Scientist: The target is gacHH, a Rho GTPase-activating protein from Dictyostelium discoideum, and the site is a patch of helices and adjoining loops.

Target sequence: SNKESLPFRRDVIEKVINHLRENSLDTEGIFRLSGNMESVRGIVKSFAHGEPNLSFEVHNISNALKHYLRSLDPPLIPYEFFLMLLDARKNEDAETIRNIFWKIPSDNRVVLTLLVDLMVKISENSNVNKMNSKNLSIVFGPTILKPRTPTLDRMALMTETQLQCGIIQTFIEDFHYIF

Starting antibody Fv: VH: EVQLVESGGDLVQPGGSLRLSCAASGFTFSTYWMNWVRQAPGKGLEWVSWISDDSSVIYYADSVKGRFTISRDNAKKSLYLQMTSLRAEDTAVYYCARDEWEYFDLWGQGTLVTVSS VL: EIVMTQSPATLSVSPGERATLSCRASQSVKSDLAWYQQKPGQAPRRLIYGASTRATGIPARFSGSGSGTEFTLTISSLQSEDFAIYYCQQYYDWPPTFGGGTKVEIK

In silico complex, binder last:
Amino acid sequence: SNKESLPFRRDVIEKVINHLRENSLDTEGIFRLSGNMESVRGIVKSFAHGEPNLSFEVHNISNALKHYLRSLDPPLIPYEFFLMLLDARKNEDAETIRNIFWKIPSDNRVVLTLLVDLMVKISENSNVNKMNSKNLSIVFGPTILKPRTPTLDRMALMTETQLQCGIIQTFIEDFHYIF
Amino acid sequence: EVQLVESGGDLVQPGGSLRLSCAASGFTFSTYWMNWVRQAPGKGLEWVSWISDDSSVIYYADSVKGRFTISRDNAKKSLYLQMTSLRAEDTAVYYCARDEWEYFDLWGQGTLVTVSS
Amino acid sequence: EIVMTQSPATLSVSPGERATLSCRASQSVKSDLAWYQQKPGQAPRRLIYGASTRATGIPARFSGSGSGTEFTLTISSLQSEDFAIYYCQQYYDWPPTFGGGTKVEIK
């Protein structure tokens, strides 16, 4: 309840993703399993201050990245793209998803590309790390893509959440087409 | 002992409603994703619904969307399936299944739902 | 929706012999495939996940292989307790889907 929105720091996110790319591809349950919450909070503060502290066990780093992305306002995919992406996903229209992606501001696109590329690499090693594209989409769907004004209708909220996850899954599975 | 125990299966008329329960014991229920899977008498397995550990993400088979509602109570270590507008083709043994990594590593004994006039 | 096709529907095998069960996916599921054993009146039991990894406690006579669209479960020397129905299940995409099953019965 006391959580404040955090600034978007492209350079920080790039460093964290690169660290995870080098250290997480063989880690079981990466992005799904919990870290130590006290450590995670401290790491998120270091991200927000622009000086990421990556001298922690890899689950703490991955959870910190997830928490940081969740705390961005506006989110990594800016609010104005939310409904367009959901509609394109509802119609199973990867071409339109690709067209919308290329309209996202350039700094956000770079970060999103690095993040999804990391997810692709993790999913290609899912026999070891257990995180296939479906698992990763559940973890990241509501984290990266969210509405400006959430619906209060429980059925509509469920449908939106499924579409958010579906968009991330499309990003992972059609990476080379979309990105 | 690690187990899942389903209950609430009964004989109901078409258009009726029924609520299934699944009690978990012997493991940390709140950290697992959970499923309902059903099997019509003499037939194969059919996935019904899935719910994430914190209930933030839910999926249904097309055949049950709008009629069935999955829910969980982590404090009571319980999974539920509220079924409405029941049809004859819903007749099945309903299994509660624990989702380790999207495959089902622990199953209950099942509870029989019969939809017949 | 990914359709899983199992063959044969019924496999008659003598005790001590080798059984080979086939599972085909309508599109690539990579290695996101599990195998289950089900005996009459019982819940399914997971045998294999990740196409080829035996679950804890599953005897070494059970082995899985394949990737993409073609998968095989092999039981190298059938025991009396292995006569059951076997199901494959993909978990690559929503919804998870099962094959129709292969009944392994005594010849």

How do they meet?

Colleague: All structures and outcomes here come from computation, not measurement. Numbering runs sequentially along each chain; antibody residues carry VH or VL, and the rest are the target's. VH Trp33, VH Trp50 and VH Val57 gather around Ile138. VH Trp101 lies against the loop containing Arg32, and VH Glu102 pairs with Lys134.

Scientist: What comes of changing VH tryptophan 50 to phenylalanine and VL tyrosine 91 to tryptophan?

Colleague: VH Trp50 rests on Ile138, while VL Tyr91 makes backbone hydrogen bonds with Asn132 and Lys134. Predicted binding is improved, so this mutant becomes the baseline, the design that further changes build on. VH Phe50 still meets Ile138, VL Trp91 leans against Lys134, and VH Val57 gains Pro142. The resized rings may fit better, though neither can be credited alone.

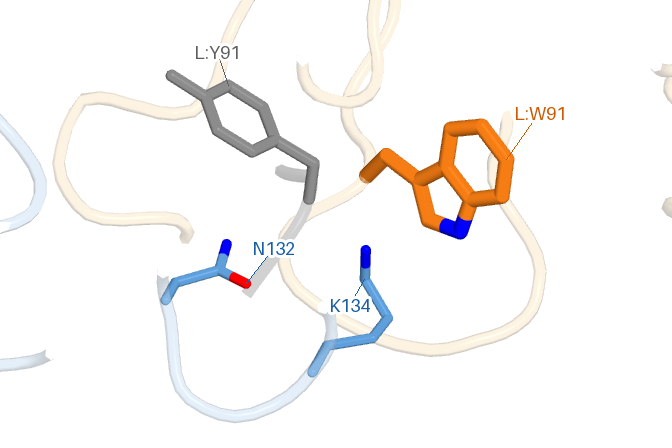
VL tyrosine 91 to tryptophan beside Asn132 and Lys134, with the old side chain gray, the new one orange and target residues blue. Only one of the repeated predictions is pictured each time, with dashes for its possible hydrogen bonds; the text follows the consensus of the predictions, so the two can differ.

Scientist: How about VH aspartate 53 to glutamate with VH glycine 66 to aspartate?

Colleague: VH Asp53 has no stable contact, and VH Gly66, in the framework, grazes Met155. Predicted binding is unchanged, and the baseline stays. VH Glu53 just reaches Lys66 and Arg70, and VH Asp66 brushes Arg154 and Met155. Nearby framework residues gain hydrogen bonds to Arg154, but VH Glu102 loses one to Asn135 and its packing against Lys134, so the effects may cancel.

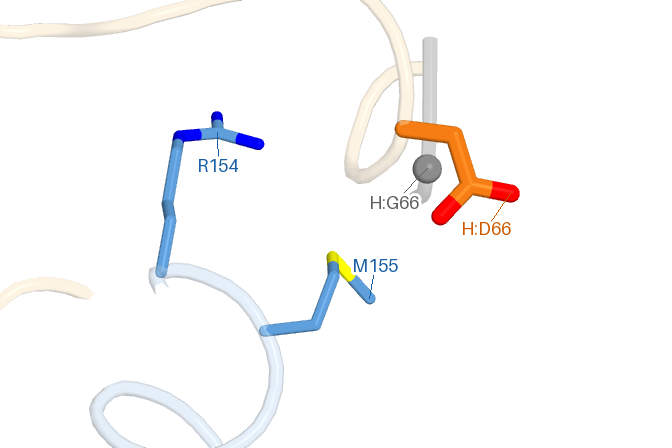
VH glycine 66 to aspartate, with Arg154 and Met155.

Scientist: And VL lysine 30 to arginine, with VL tryptophan 91 back to tyrosine?

Colleague: VL Lys30 has no lasting contact, whereas VL Trp91 lies against Lys134. The calculation is indifferent, so neither change is kept. VL Arg30 stays unengaged, VL Tyr91 skims Asn132 and Lys134, and VH regains backbone hydrogen bonds with Arg32 and Asn135. This hints that VH Phe50 matters more in the earlier pair, without isolating it.

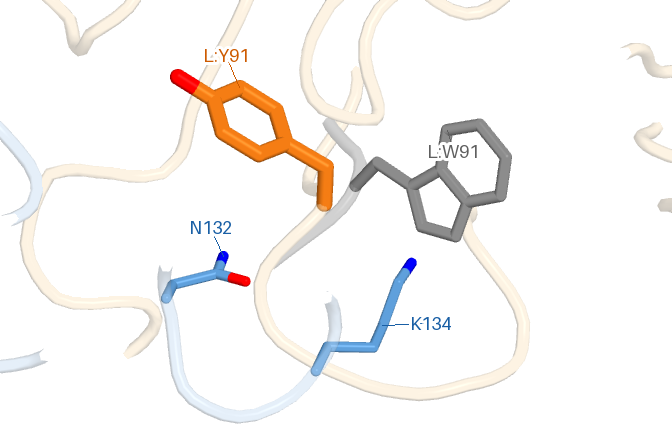
VL tryptophan 91 to tyrosine, with Asn132 and Lys134.

Scientist: What does VH glutamate 102 to serine do?

Colleague: This CDR-H3 glutamate forms a salt bridge with Lys134, hydrogen-bonds to Asn132 and Asn135, and presses against Lys134 and Asn135. The mutant is favored by the calculation and becomes the baseline. Serine gives up the salt bridge but hydrogen-bonds to Lys134 and Asn135. A shorter polar side chain probably fits here with less strain.

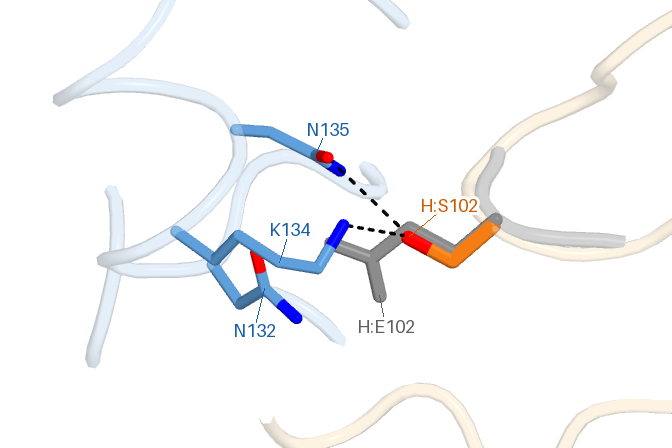
VH glutamate 102 to serine among Asn132, Lys134 and Asn135.

Scientist: What about VH threonine 31 to asparagine?

Colleague: The threonine, in CDR-H1, lightly touches Ser34. The change is computed to be neutral and is not retained. Asparagine hydrogen-bonds to Ser34, and VH Lys65 settles against Met155. The new bond may only repay the cost of displacing water.

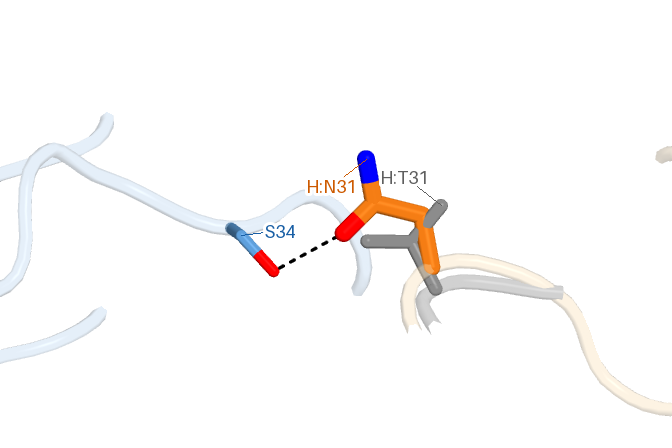
VH threonine 31 to asparagine beside Ser34.

Scientist: And VH glutamate 100 to lysine?

Colleague: In the baseline, this CDR-H3 glutamate holds no consistent contact. Predicted binding is probably reduced, so the baseline stands. Lysine grazes Arg32, VH Trp101 loses its packing there, and VL Asp32 loses a hydrogen bond to Asn132. A positive charge close to the arginine may unsettle the loop in this setting.

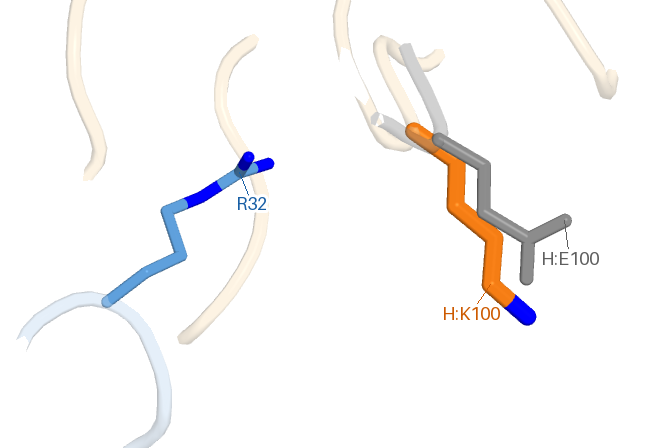
VH glutamate 100 to lysine beside Arg32.

Scientist: Suppose VH asparagine 35 to histidine, VH glutamate 100 to lysine and VH serine 102 to aspartate come together?

Colleague: Of these, only VH Ser102 engages the target, bonding to Lys134 and Asn135. The mutant is expected to be a slightly stronger binder, and all three changes enter the baseline. VH Asp102 makes a salt bridge with Lys134 and hydrogen bonds to Asn132 and Asn135. VH Trp101 bonds to Glu28, and VL Trp91 adds Ile138 and a backbone bond with Lys134. Neither VH His35 nor VH Lys100 holds a contact. Aspartate plausibly combines short reach with a complementary charge, but its contribution is not isolated.

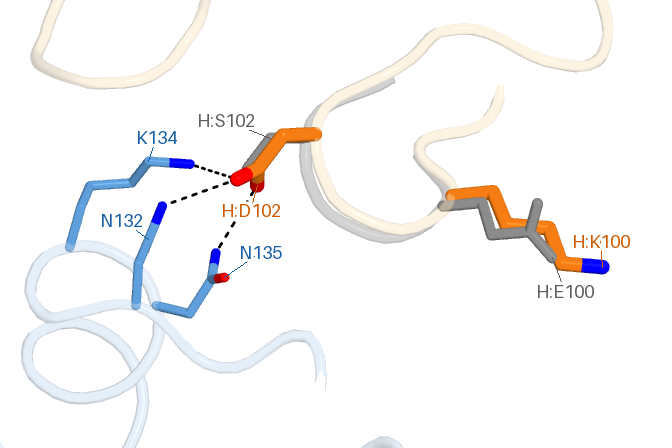
VH serine 102 to aspartate and VH glutamate 100 to lysine, with Asn132, Lys134 and Asn135.

Scientist: How does VL alanine 34 to histidine fare?

Colleague: This CDR-L1 alanine has no regular partner on the target. Predicted binding is unchanged, and alanine stays. Histidine finds no partner either. Elsewhere, a backbone bond with Arg32 appears while bonds to Glu28 and Asn132 disappear, possibly an even trade.

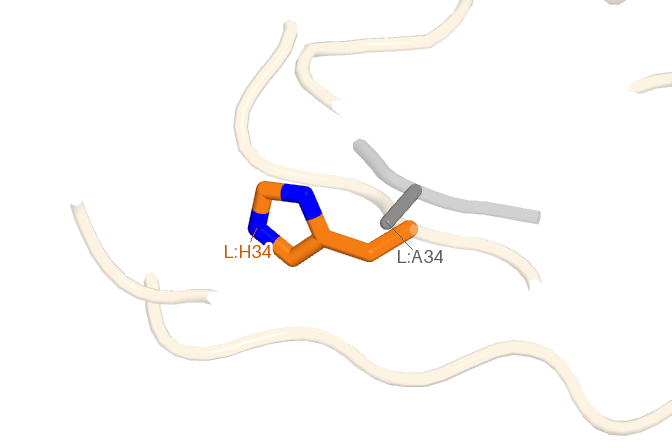
VL alanine 34 to histidine, with no target residue near enough to draw.

Scientist: What about VH serine 56 to tyrosine?

Colleague: The serine, in CDR-H2, sits against Pro142. The mutant is disfavored by the calculation and set aside. Tyrosine contacts Arg70, Pro142 and Thr143 and bonds to the Pro142 backbone, and other contacts form nearby. However, VH Val57 loses Thr161 and Cys165, and VH Trp101 loses its Glu28 bond. The bulky ring may gain its contacts by dislodging a well-seated neighbor.

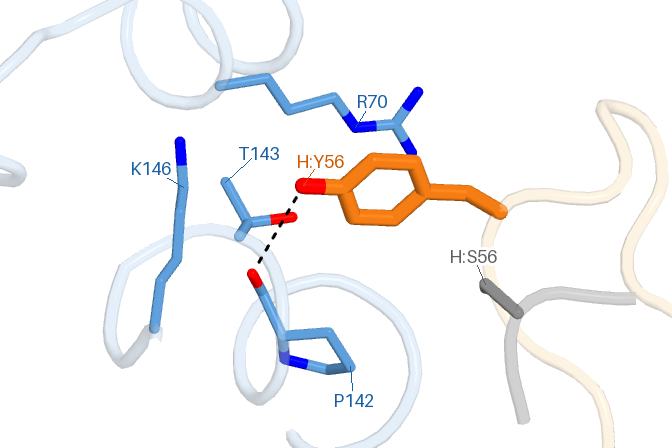
VH serine 56 to tyrosine, with Arg70, Pro142, Thr143 and Lys146.

Scientist: And VH glycine 66 to aspartate, VH leucine 106 to isoleucine and VL glycine 50 to aspartate?

Colleague: VH Gly66 brushes Met155, and the other two lack stable contacts. The combination is computed to be neutral, leaving the baseline in place. VH Asp66 rests on Met155 and joins VH Lys65 and VH Phe68 in backbone bonds with Arg154. VL Asp50 forms a salt bridge with Lys130, while VH Ile106 stays unengaged. Losing VH Thr69's packing against Arg154 and VL Asp32's bond to Asn132 may offset these gains.

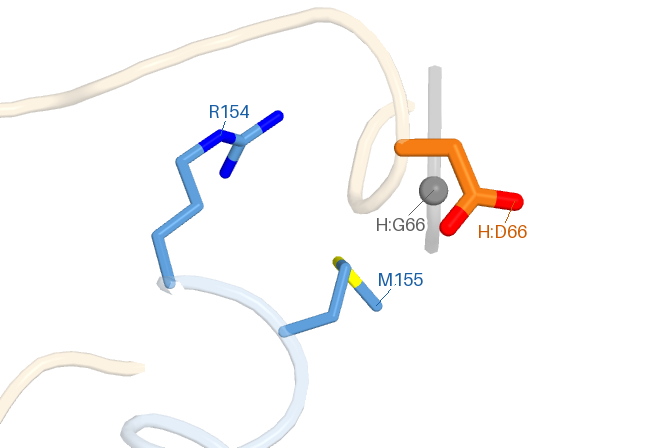
VH glycine 66 to aspartate near Arg154 and Met155.

Scientist: What happens with VH lysine 65 to arginine plus VH leucine 106 to isoleucine?

Colleague: The framework lysine skims Met155 and Gln162, and the CDR-H3 leucine has no firm contact. The calculation shows no preference, so both remain. Arginine hydrogen-bonds to Thr159 and isoleucine adds no contact, while VH Thr69 lets go of Arg154. One polar contact seems to replace another.

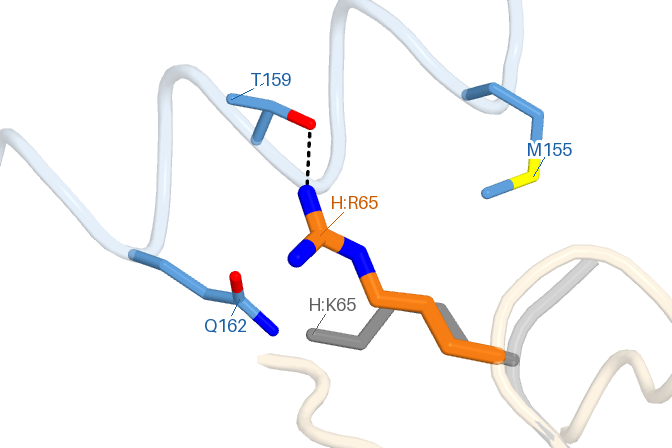
VH lysine 65 to arginine, with Met155, Thr159 and Gln162.

Scientist: How about VH glycine 66 to aspartate with VH tyrosine 103 to alanine?

Colleague: The glycine grazes Met155, and the CDR-H3 tyrosine has no persistent contact. The pair is computed to be favorable and joins the baseline. VH Asp66 lies against Met155, and VH Lys65 and VH Phe68 make backbone bonds with Arg154. VH Ala103 is unengaged, but VH Asp99 gains a backbone bond with Arg32 as VH Trp101 loses its Arg32 packing and Glu28 bond. Since VH Asp66 also appears in neutral mutants, removing the tyrosine may help by letting CDR-H3 resettle, though neither change is tested alone.

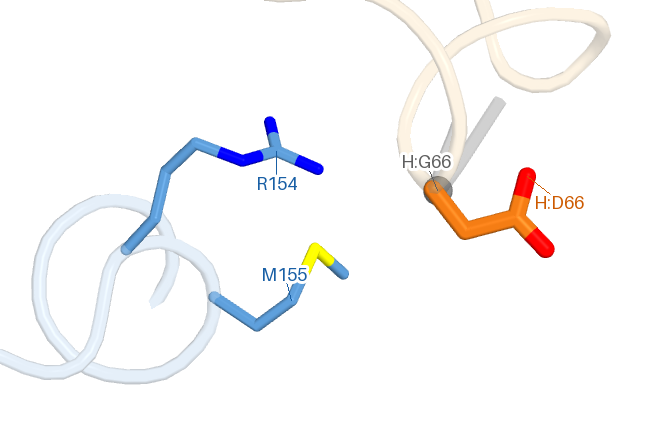
VH glycine 66 to aspartate alongside Arg154 and Met155.

Scientist: And VH serine 56 to alanine?

Colleague: The serine still sits against Pro142. The mutant is expected to be a weaker binder, with some doubt, and serine stays. Alanine keeps that contact, and hydrogen bonds to Gln162 and Asn132 appear elsewhere, but VH Tyr60 loses Met158 and VH Trp101 loses Leu33. Taken with tyrosine, this suggests a preference for a small polar residue, although the local contacts do not explain it.

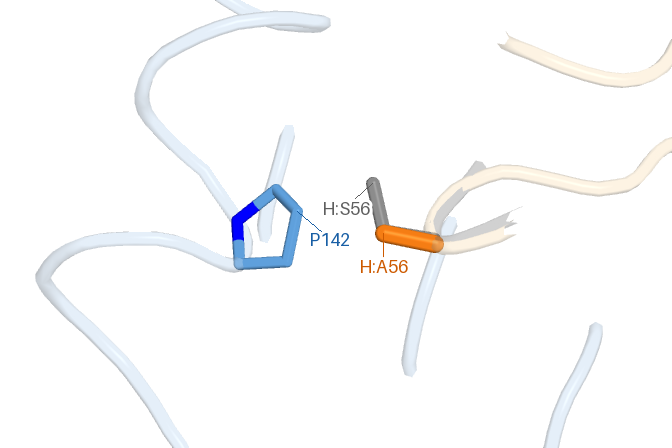
VH serine 56 to alanine beside Pro142.

Scientist: What of VH aspartate 102 to glutamate, VH leucine 106 to isoleucine and VL glycine 50 to aspartate?

Colleague: VH Asp102 pairs with Lys134 and bonds to Asn135, while the others have no settled contacts. Predicted binding is reduced, and the baseline holds. Glutamate keeps both interactions and adds a bond to Asn132, VL Asp50 just reaches Lys130, and VH Ile106 remains unengaged. VL Trp91 loses its backbone bond with Lys134, and VH Trp101 trades Leu33 for Arg32. Glutamate's extra length may crowd the site, consistent with the earlier serine mutant at this position, but the accompanying changes could contribute.

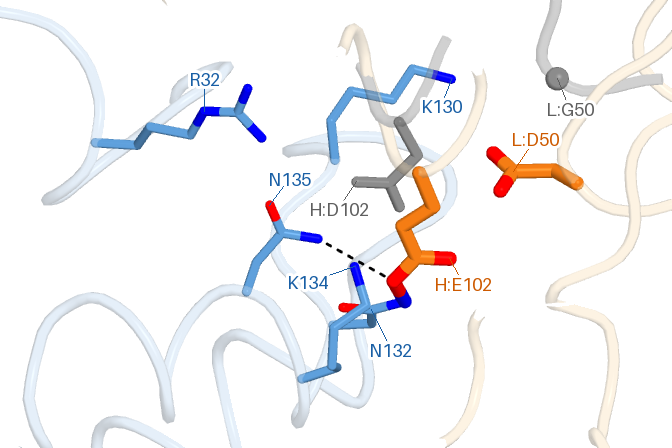
VH aspartate 102 to glutamate and VL glycine 50 to aspartate, with Arg32, Lys130, Asn132, Lys134 and Asn135.

Scientist: Which design is best overall?

Colleague: It is the baseline carrying His35, Phe50, Asp66, Lys100, Asp102 and Ala103 in VH, and Trp91 in VL. Its predicted binding is greatly improved over the start, and its interface is modelled with confidence.

Final sequence: VH: EVQLVESGGDLVQPGGSLRLSCAASGFTFSTYWMHWVRQAPGKGLEWVSFISDDSSVIYYADSVKDRFTISRDNAKKSLYLQMTSLRAEDTAVYYCARDKWDAFDLWGQGTLVTVSS VL: EIVMTQSPATLSVSPGERATLSCRASQSVKSDLAWYQQKPGQAPRRLIYGASTRATGIPARFSGSGSGTEFTLTISSLQSEDFAIYYCQQWYDWPPTFGGGTKVEIK

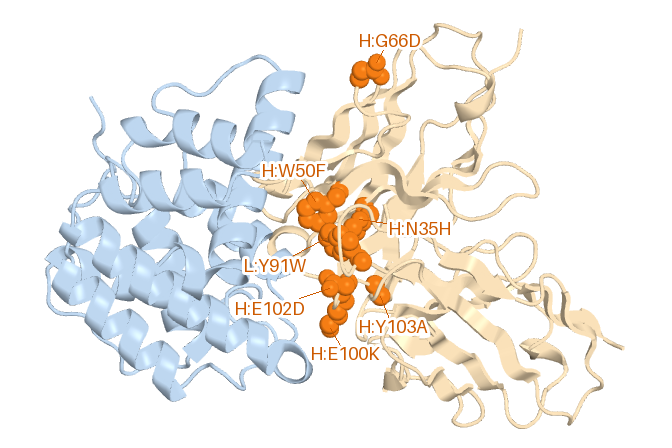
The whole final complex, with the target pale blue, the binder pale orange and side chains that differ from the start as orange spheres.

Scientist: So what does this target want from a binder?

Colleague: The predictions favor a nonpolar, largely aromatic cluster around Ile138, built from Trp33, Phe50 and Val57 of VH and Trp91 and Trp94 of VL. On one flank, VH Trp101 covers Glu28, Gly29, Leu33 and Lys130; on another, the VH framework meets Arg154, Met155 and Met158 through packing and hydrogen bonds. Acidic side chains answer the target's basic ones, with VH Asp54 at Arg70, VH Asp99 at Arg32 and VH Asp102 at Lys134.

Size appears to matter alongside charge. The calculation prefers a short polar residue, serine or aspartate, at VH 102, and serine at VH 56 against Pro142. It argues against glutamate at VH 102, tyrosine and probably alanine at VH 56, and probably lysine at VH 100 as a lone change. Extra hydrogen bonds or salt bridges at the margins bring no reliable predicted gain, especially when existing contacts are lost in exchange.